The site on this CheW-like domain-containing protein from Nitrospirota posed a mixed chemical problem. Aliphatic and aromatic side chains lay among charged ones, across strands and loops, so a partner had to cover nonpolar surface without leaving nearby charges and backbone groups unsatisfied. All structures and effects on binding described here came from prediction, and none was measured.

Target sequence: MTAGYLVFLLSGWLFGVPLGGALEIIPRRRSRRVPLAYSYVQGLIDYRGTIYPVFNLAQRLSLKVRDRIGFSAEEEQGGPEESMLLLEVSKNPFAIEVDRVSRMTKFDALAPSPAEAAGVDVQYIKGLAYEQNDEIIILDFERLFFHGS

Starting design, an 81-residue minibinder: KEIIIEPPSNWKENIKGGYVPRIRVGREFTEEELEEFVELFEEYVEKLEEKTEGIEDEEEIREKMREVFEEFKEKVEELVE

Predicted structure:
Amino acid sequence: MTAGYLVFLLSGWLFGVPLGGALEIIPRRRSRRVPLAYSYVQGLIDYRGTIYPVFNLAQRLSLKVRDRIGFSAEEEQGGPEESMLLLEVSKNPFAIEVDRVSRMTKFDALAPSPAEAAGVDVQYIKGLAYEQNDEIIILDFERLFFHGS
Amino acid sequence: KEIIIEPPSNWKENIKGGYVPRIRVGREFTEEELEEFVELFEEYVEKLEEKTEGIEDEEEIREKMREVFEEFKEKVEELVE
Repeated sequence: MTAGYLVFLLSGWLFGVPLGGALEIIPRRRSRRVPLAYSYVQGLIDYRGTIYPVFNLAQRLSLKVRDRIGFSAEEEQGGPEESMLLLEVSKNPFAIEVDRVSRMTKFDALAPSPAEAAGVDVQYIKGLAYEQNDEIIILDFERLFFHGS
Repeated sequence: KEIIIEPPSNWKENIKGGYVPRIRVGREFTEEELEEFVELFEEYVEKLEEKTEGIEDEEEIREKMREVFEEFKEKVEELVE
């Protein structure tokens, strides 16, 4: 079964989120800080009457910046605006800041992940996808942000 | 006017200030309303910590959290009314 994904760049790594959980792509906006939240909660925003917690995905993952050798020149030539993805997973709306939204694509199946990819523990990874020499990491956002079982 | 204010799905995790309720008001907040909402949210987080401090019984903790959440919900409903 082919599934659709929104692919985005963060800290030099490519990640994917299923299209069914991708609500909107908007320009980054300033969030209102909230004290005493999880360390990865940047703040809150209101977008069209829904409150979205803004999560720092790079911090949640302890993500190291990847050298950009091997990425397409589109990243440089596109001079893209940094974006915010509005997502919904398990009825929980949230937002993440990304370096760039890359593309929408489809994969027939995900490959199994090694014990970690991009320094991310496999428990947070649904699988890997490969496209045009790109490795795309499909994260388990529910486990990352909404429960620890 | 559809107002939805529900506890977060990770309600059972006992972490300070990490609970962000699911809130949908059906219209965009004004800047003044959003500022007031943030103040209410800060109070909610502080009360969660205060009312559960020193309590080890999980059922009692959940009961206090529910009480704090319901008070917060009422204040948000009044704010956006």

Every change was made in the binder, and each mutant was compared with the parent, the best design up to that point. Target residues are identified as such throughout.

According to the prediction, arginine 27 to lysine made the binder worse at holding the target. This loop residue had grazed target Arg48 and Gly49, and lysine grazed Asp46 and Gly49 instead, while binder Leu34 lost its packing against target Asp46. Preserving the charge was apparently insufficient, and the change was dropped.

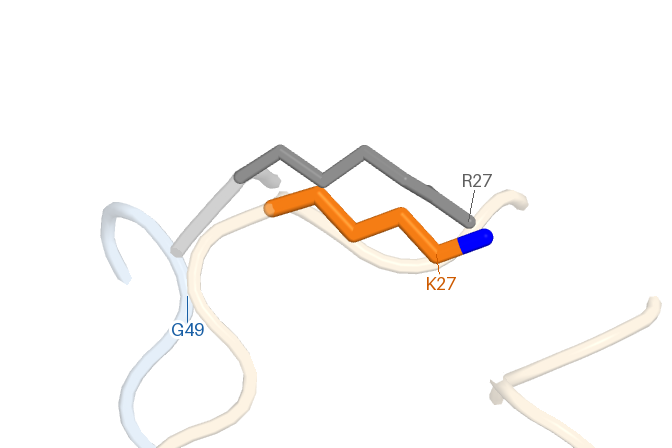
Arginine 27 to lysine near target Gly49, with the old side chain in gray, the new one in orange and target residues in blue. Only one of the repeated predictions is pictured each time, with dashes for its possible hydrogen bonds; the text goes by what most predictions agree on, which may be fewer bonds.

With serine 9 changed to lysine, the binder was predicted to bind no differently. The loop serine had hydrogen-bonded to target Asn92, whereas lysine only brushed target Ser90, Lys91 and Asn92. That bond therefore seemed dispensable, and the parent was kept.

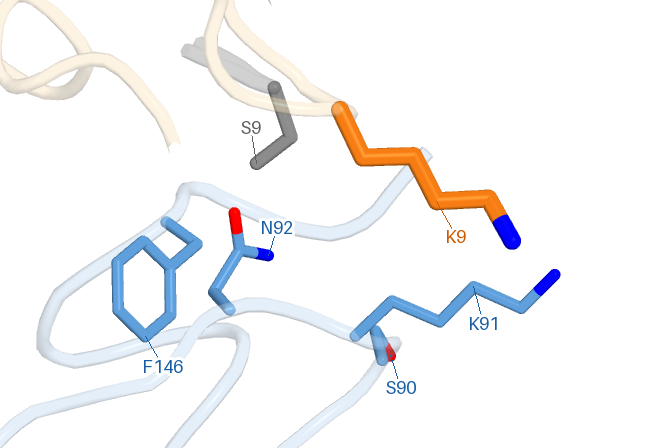
Serine 9 to lysine, with target Ser90, Lys91, Asn92 and Phe146.

The glutamate 13 to phenylalanine mutant was expected to come out level with the parent. Glutamate had only skimmed target His147 and Gly148 from its loop, and the ring found no lasting partner. Binder Val45 also lost its packing on target Leu36. The change was not adopted.

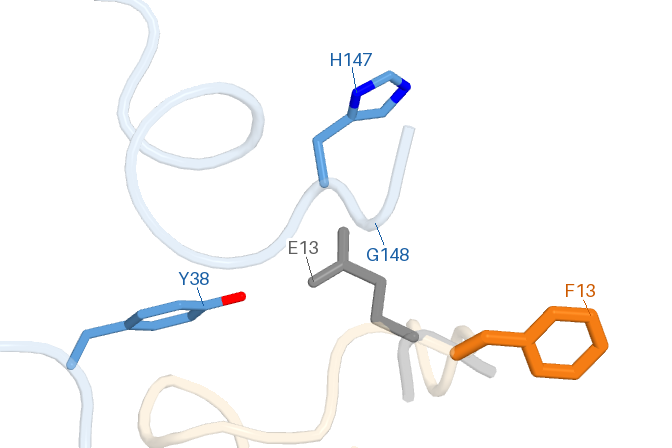
Glutamate 13 to phenylalanine, with target Tyr38, His147 and Gly148.

After phenylalanine 29 was changed to tyrosine, predicted binding was poorer. Both rings packed against target Asp46 and Ile51, and the loop backbone kept its hydrogen bond to Asp46. The contacts did not explain the loss, and phenylalanine stayed.

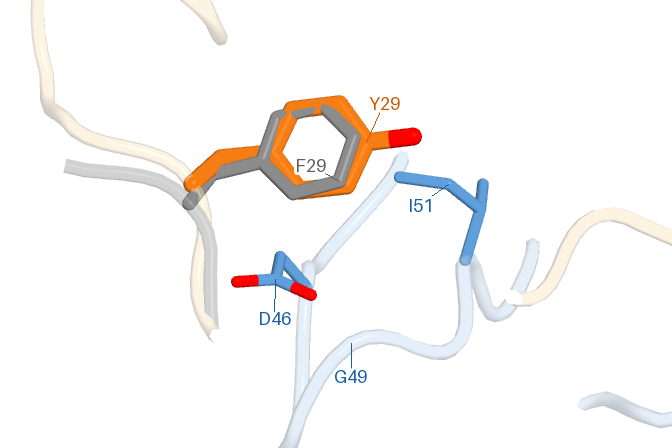
Phenylalanine 29 to tyrosine, with target Asp46, Gly49 and Ile51.

Phenylalanine 29 to arginine was a probable wash. Arginine kept none of the ring's contacts with target Asp46 and Ile51, and the binder was modelled in a different pose. The result thus said little about whether arginine suited the original site, and the parent was retained.

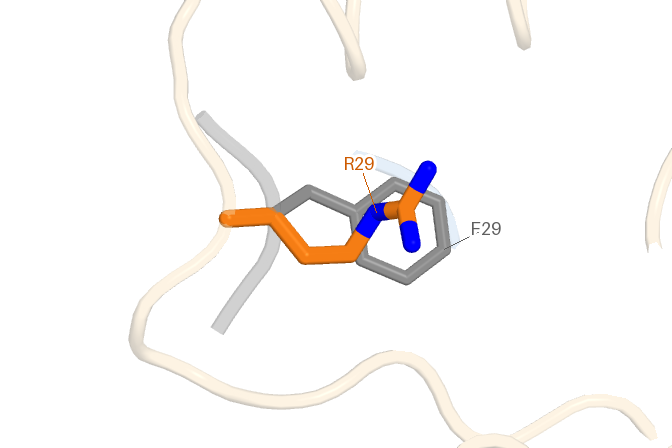
Phenylalanine 29 to arginine, with the old binder laid onto the new pose and no target residue close enough to draw.

Glutamate 35 to tryptophan weakened the binder's predicted hold. Both residues made only glancing contact with target Arg32 from the first helix, although binder Lys16 gained a backbone hydrogen bond to target Tyr38. Removing a negative charge near the arginine may have been the cost. The mutant was discarded.

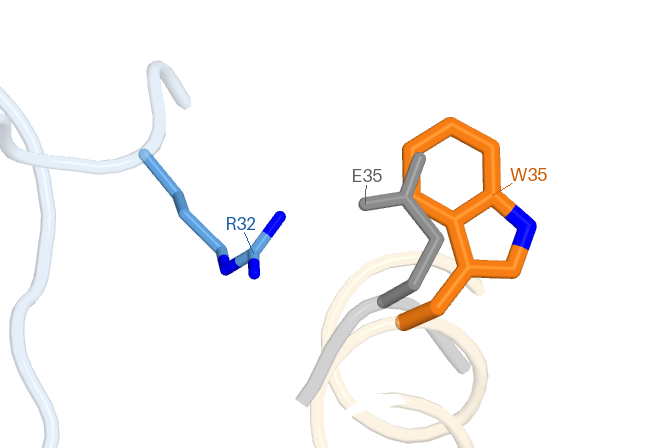
Glutamate 35 to tryptophan beside target Arg32.

A mutant combining arginine 24 to glycine with leucine 34 to methionine was predicted to bind much as the parent did. Glycine gave up the strand's hydrogen bond to target Thr50. In the helix, leucine had packed on target Arg32 and Asp46, while the flexible methionine reached Arg32, Leu44, Ile45 and Ile51. Binder Asn14 and Lys16 also gained hydrogen bonds. Gains and losses may have cancelled, but the changes could not be separated, and neither was kept.

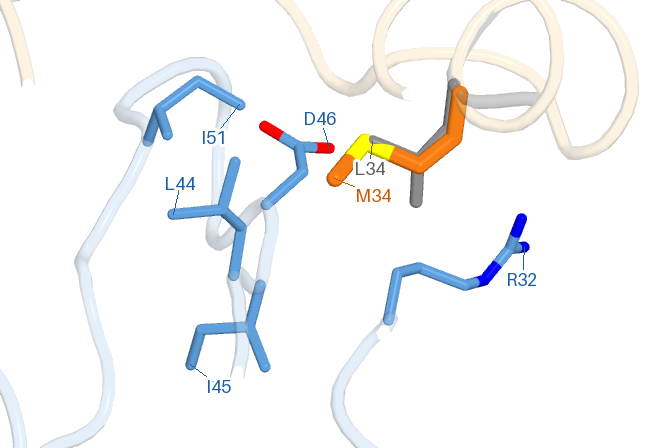
Leucine 34 to methionine, with target Arg32, Leu44, Ile45, Asp46 and Ile51.

The leucine 34 to serine mutant was expected to fall far behind the parent. Leucine had rested against target Arg32 and Asp46, but with serine the binder could not be placed reliably. A small polar side chain probably could not supply the packing needed here, so leucine remained.

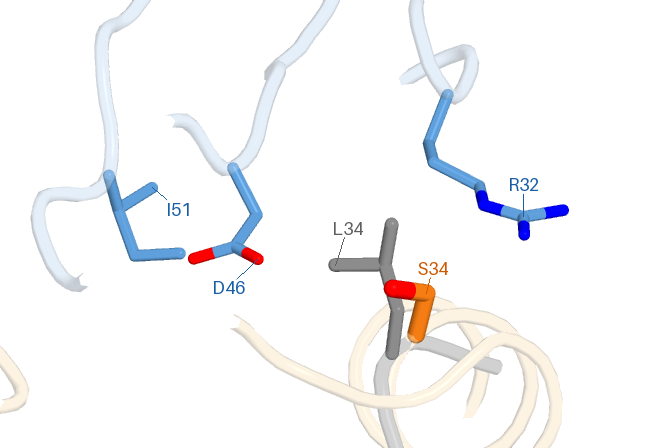
Leucine 34 to serine, with target Arg32, Asp46 and Ile51.

When phenylalanine 29 to tyrosine was paired with phenylalanine 41 to leucine, predicted binding was far poorer. The parent's rings had covered target Asp46 and Ile51 from position 29, and target Val34 and Leu44 from helix position 41. The mutant had no dependable pose. Because tyrosine alone had cost less, the smaller leucine probably added to the damage. Both changes were rejected.

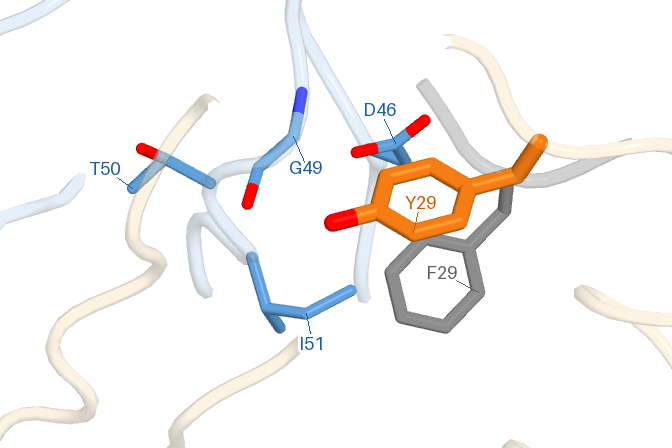
Phenylalanine 29 to tyrosine, with the mutant laid onto the earlier design's pose near target Asp46, Gly49, Thr50 and Ile51.

Valine 25 to aspartate together with arginine 27 to lysine was a probable impairment. Loop position 25 kept its backbone hydrogen bond to target Gly49, and binder Gly26 added another, but Leu34 again lost its packing on target Asp46. The lysine, still only a marginal contact, had been unfavorable alone, so the aspartate's role was unclear. Neither was retained.

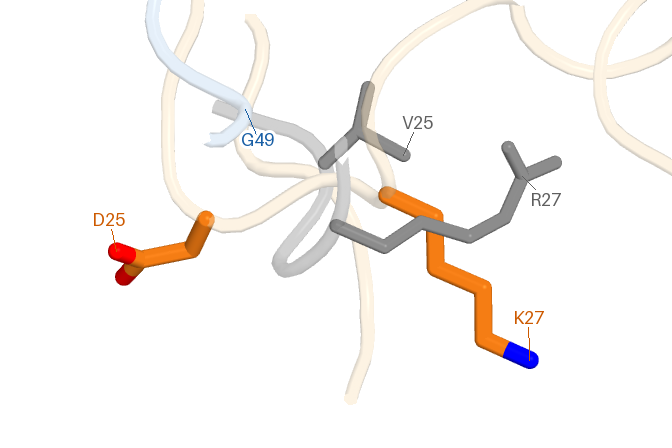
Valine 25 to aspartate and arginine 27 to lysine, near target Gly49.

According to the prediction, phenylalanine 37 to histidine loosened the binder's hold. The helix phenylalanine had packed on target Ile51, whereas histidine scarcely reached Leu44 and Ile51, and binder Val20 lost its packing on target Leu44. The smaller, more polar ring presumably suited this aliphatic patch less well, despite new contacts from binder Asn14 and Gly17. The parent stood.

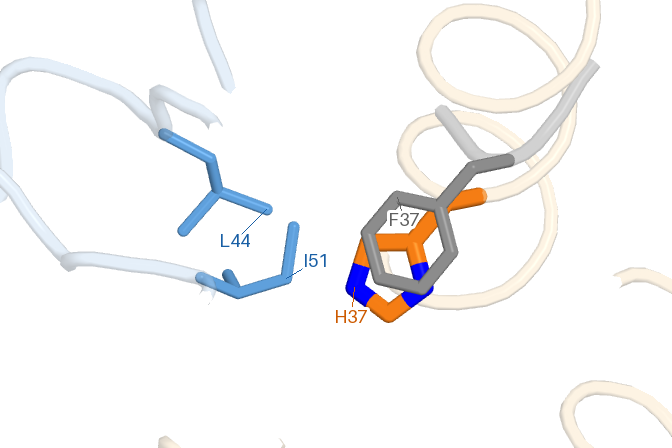
Phenylalanine 37 to histidine, with target Leu44 and Ile51.

Carrying both leucine 34 to threonine and glutamate 35 to aspartate, the binder was predicted to bind far worse. No credible pose replaced the parent's, in which both positions faced target Arg32. The outcome resembled that of serine at position 34, although this pair alone could not assign the cause. The mutant was set aside.

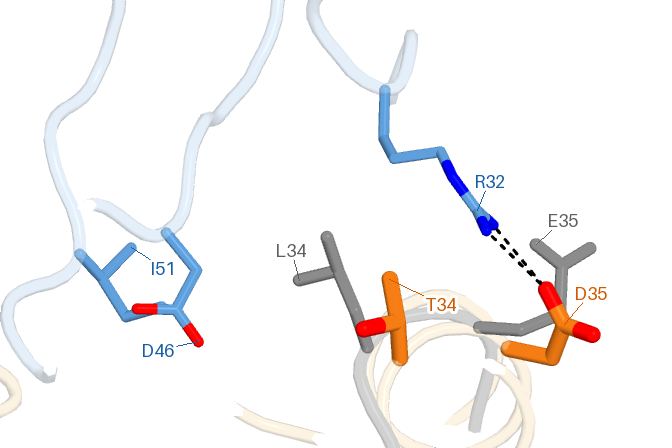
Leucine 34 to threonine and glutamate 35 to aspartate, with target Arg32, Asp46 and Ile51.

The mutant with glutamate 35 to aspartate alone was expected to come out ahead of the parent. Where glutamate had merely grazed target Arg32, aspartate formed a salt bridge, perhaps because the shorter chain placed its carboxylate better. Binder Ser9 also gained a hydrogen bond to the target Ser90 backbone, and Phe41 packed on target Leu36. This result implicated threonine in the preceding loss, and the Asp35 mutant became the parent.

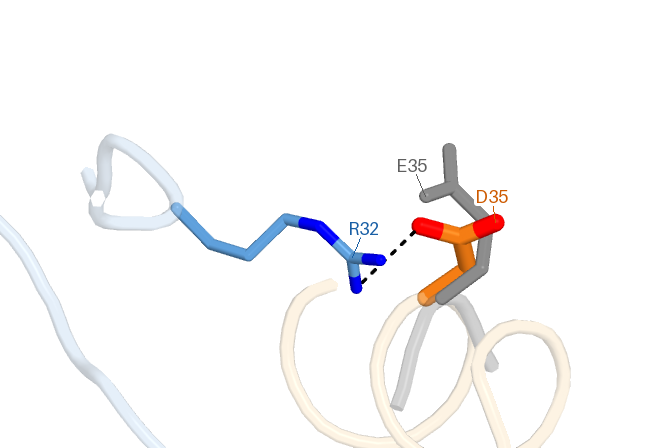
Glutamate 35 to aspartate beside target Arg32.

With arginine 27 changed to glutamate, binding was likely to be poorer. Arginine had lain at the edge of target Asp46, Arg48 and Gly49, and glutamate lost the light contact with Asp46. Binder Glu28 gained a salt bridge to target Arg29, but Ser9 lost its bond to target Ser90. Since lysine had also fared worse, charge alone could not explain the preference for arginine, which was kept.

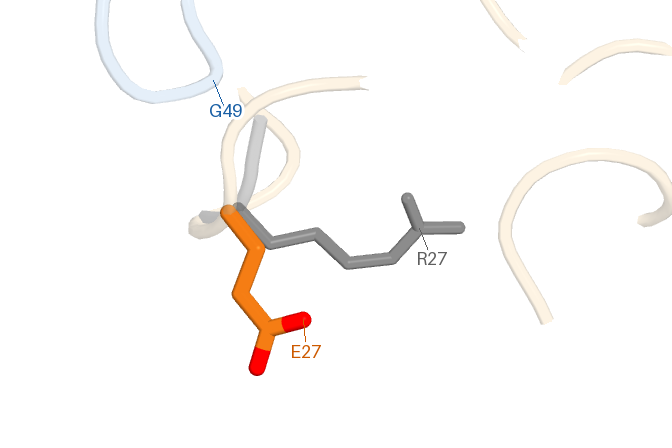
Arginine 27 to glutamate near target Gly49.

Glutamate 31 to aspartate was a probable impairment. The salt bridge from this helix position to target Arg32 persisted, but binder Phe41 no longer packed on target Leu36. Reaching the arginine with a shorter chain may have shifted the helix. The change was dropped.

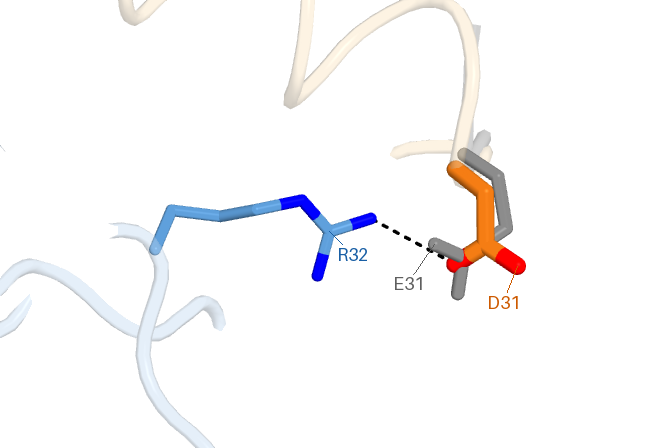
Glutamate 31 to aspartate beside target Arg32.

In the prediction, valine 45 to leucine made the binder better at holding the target. In the parent, this helix valine fell just short of packing on target Pro35 and Leu36. Leucine packed on both, its extra length plausibly closing a nonpolar gap, and binder Phe29 gained packing on target Gly49. Leu45 joined Asp35 in the parent.

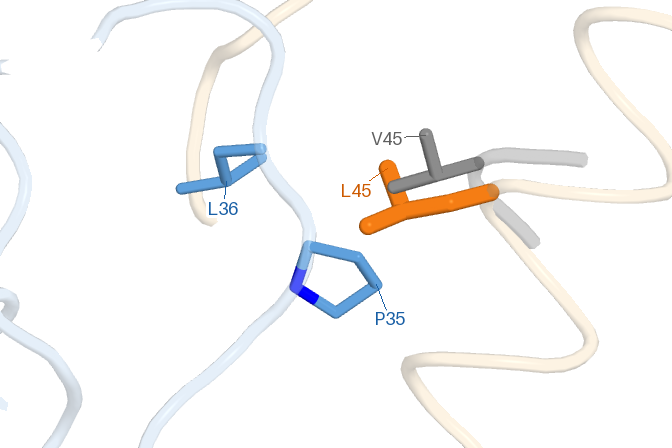
Valine 45 to leucine, with target Pro35 and Leu36.

With valine 20 to phenylalanine and isoleucine 23 to valine, the binder was predicted to bind better. Loop Val20 had packed on target Leu44 and Pro53, while the larger ring spanned Val41, Pro53 and Phe55. Strand position 23 kept its backbone hydrogen bond and packing with target Ile51. Binder Tyr19 moved from target Phe146 to Ala37 and Tyr38, and Glu28 no longer sat close to the like-charged target Asp46. Better nonpolar coverage may have helped, but neither change was tested alone. Both were carried forward.

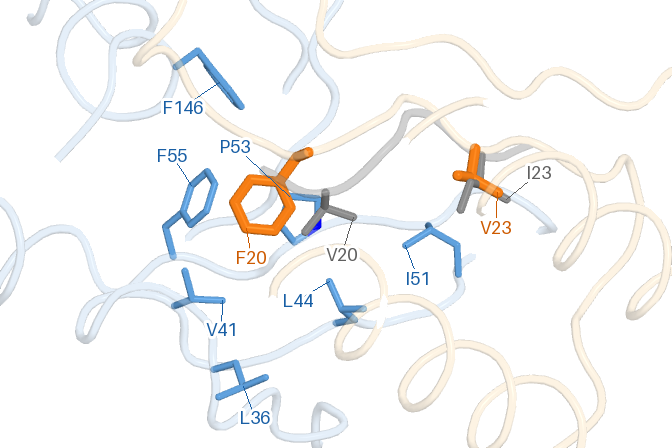
Valine 20 to phenylalanine and isoleucine 23 to valine, with target residues including Val41, Leu44, Ile51, Pro53 and Phe55.

That mutant was the best design overall. With Phe20, Val23, Asp35 and Leu45, it had a confidently modelled interface and was predicted to bind far better than the starting design.

Final sequence: KEIIIEPPSNWKENIKGGYFPRVRVGREFTEEELDEFVELFEEYLEKLEEKTEGIEDEEEIREKMREVFEEFKEKVEELVE

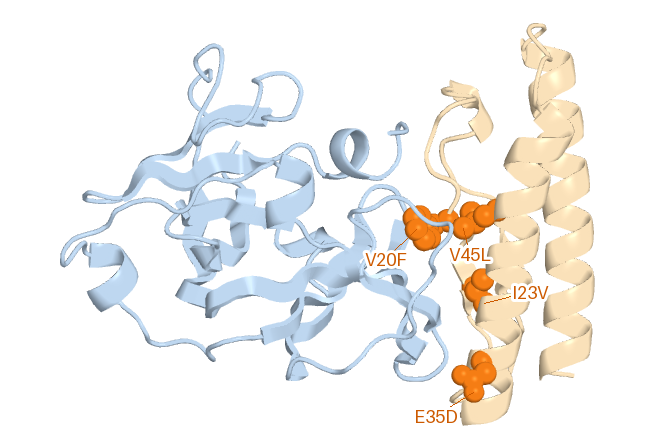
The final complex, with the target in pale blue, the binder in pale orange and side chains that differ from the start as orange spheres.

The predictions favored substantial nonpolar side chains along the binder's first helix: Leu34 against target Arg32 and Asp46, Phe37 on target Leu44 and Ile51, Phe41 on target Val34 and Leu44, and Leu45 by target Leu36. Around target Arg32 they favored acids of particular lengths, glutamate at binder position 31 and aspartate at 35. Binder positions 23 and 25 supplied backbone hydrogen bonds to target Ile51 and Gly49, and Phe29 covered target Asp46 and Ile51. Phe20 over target Val41, Pro53 and Phe55 was favored in combination with Val23, while the side chains at binder positions 9 and 13 seemed to matter little.

The predictions argued most strongly against small polar residues at binder position 34 and, less directly, leucine at 41. They also disfavored histidine at 37, tyrosine at 29, tryptophan at 35, aspartate at 31, and lysine or glutamate at 27.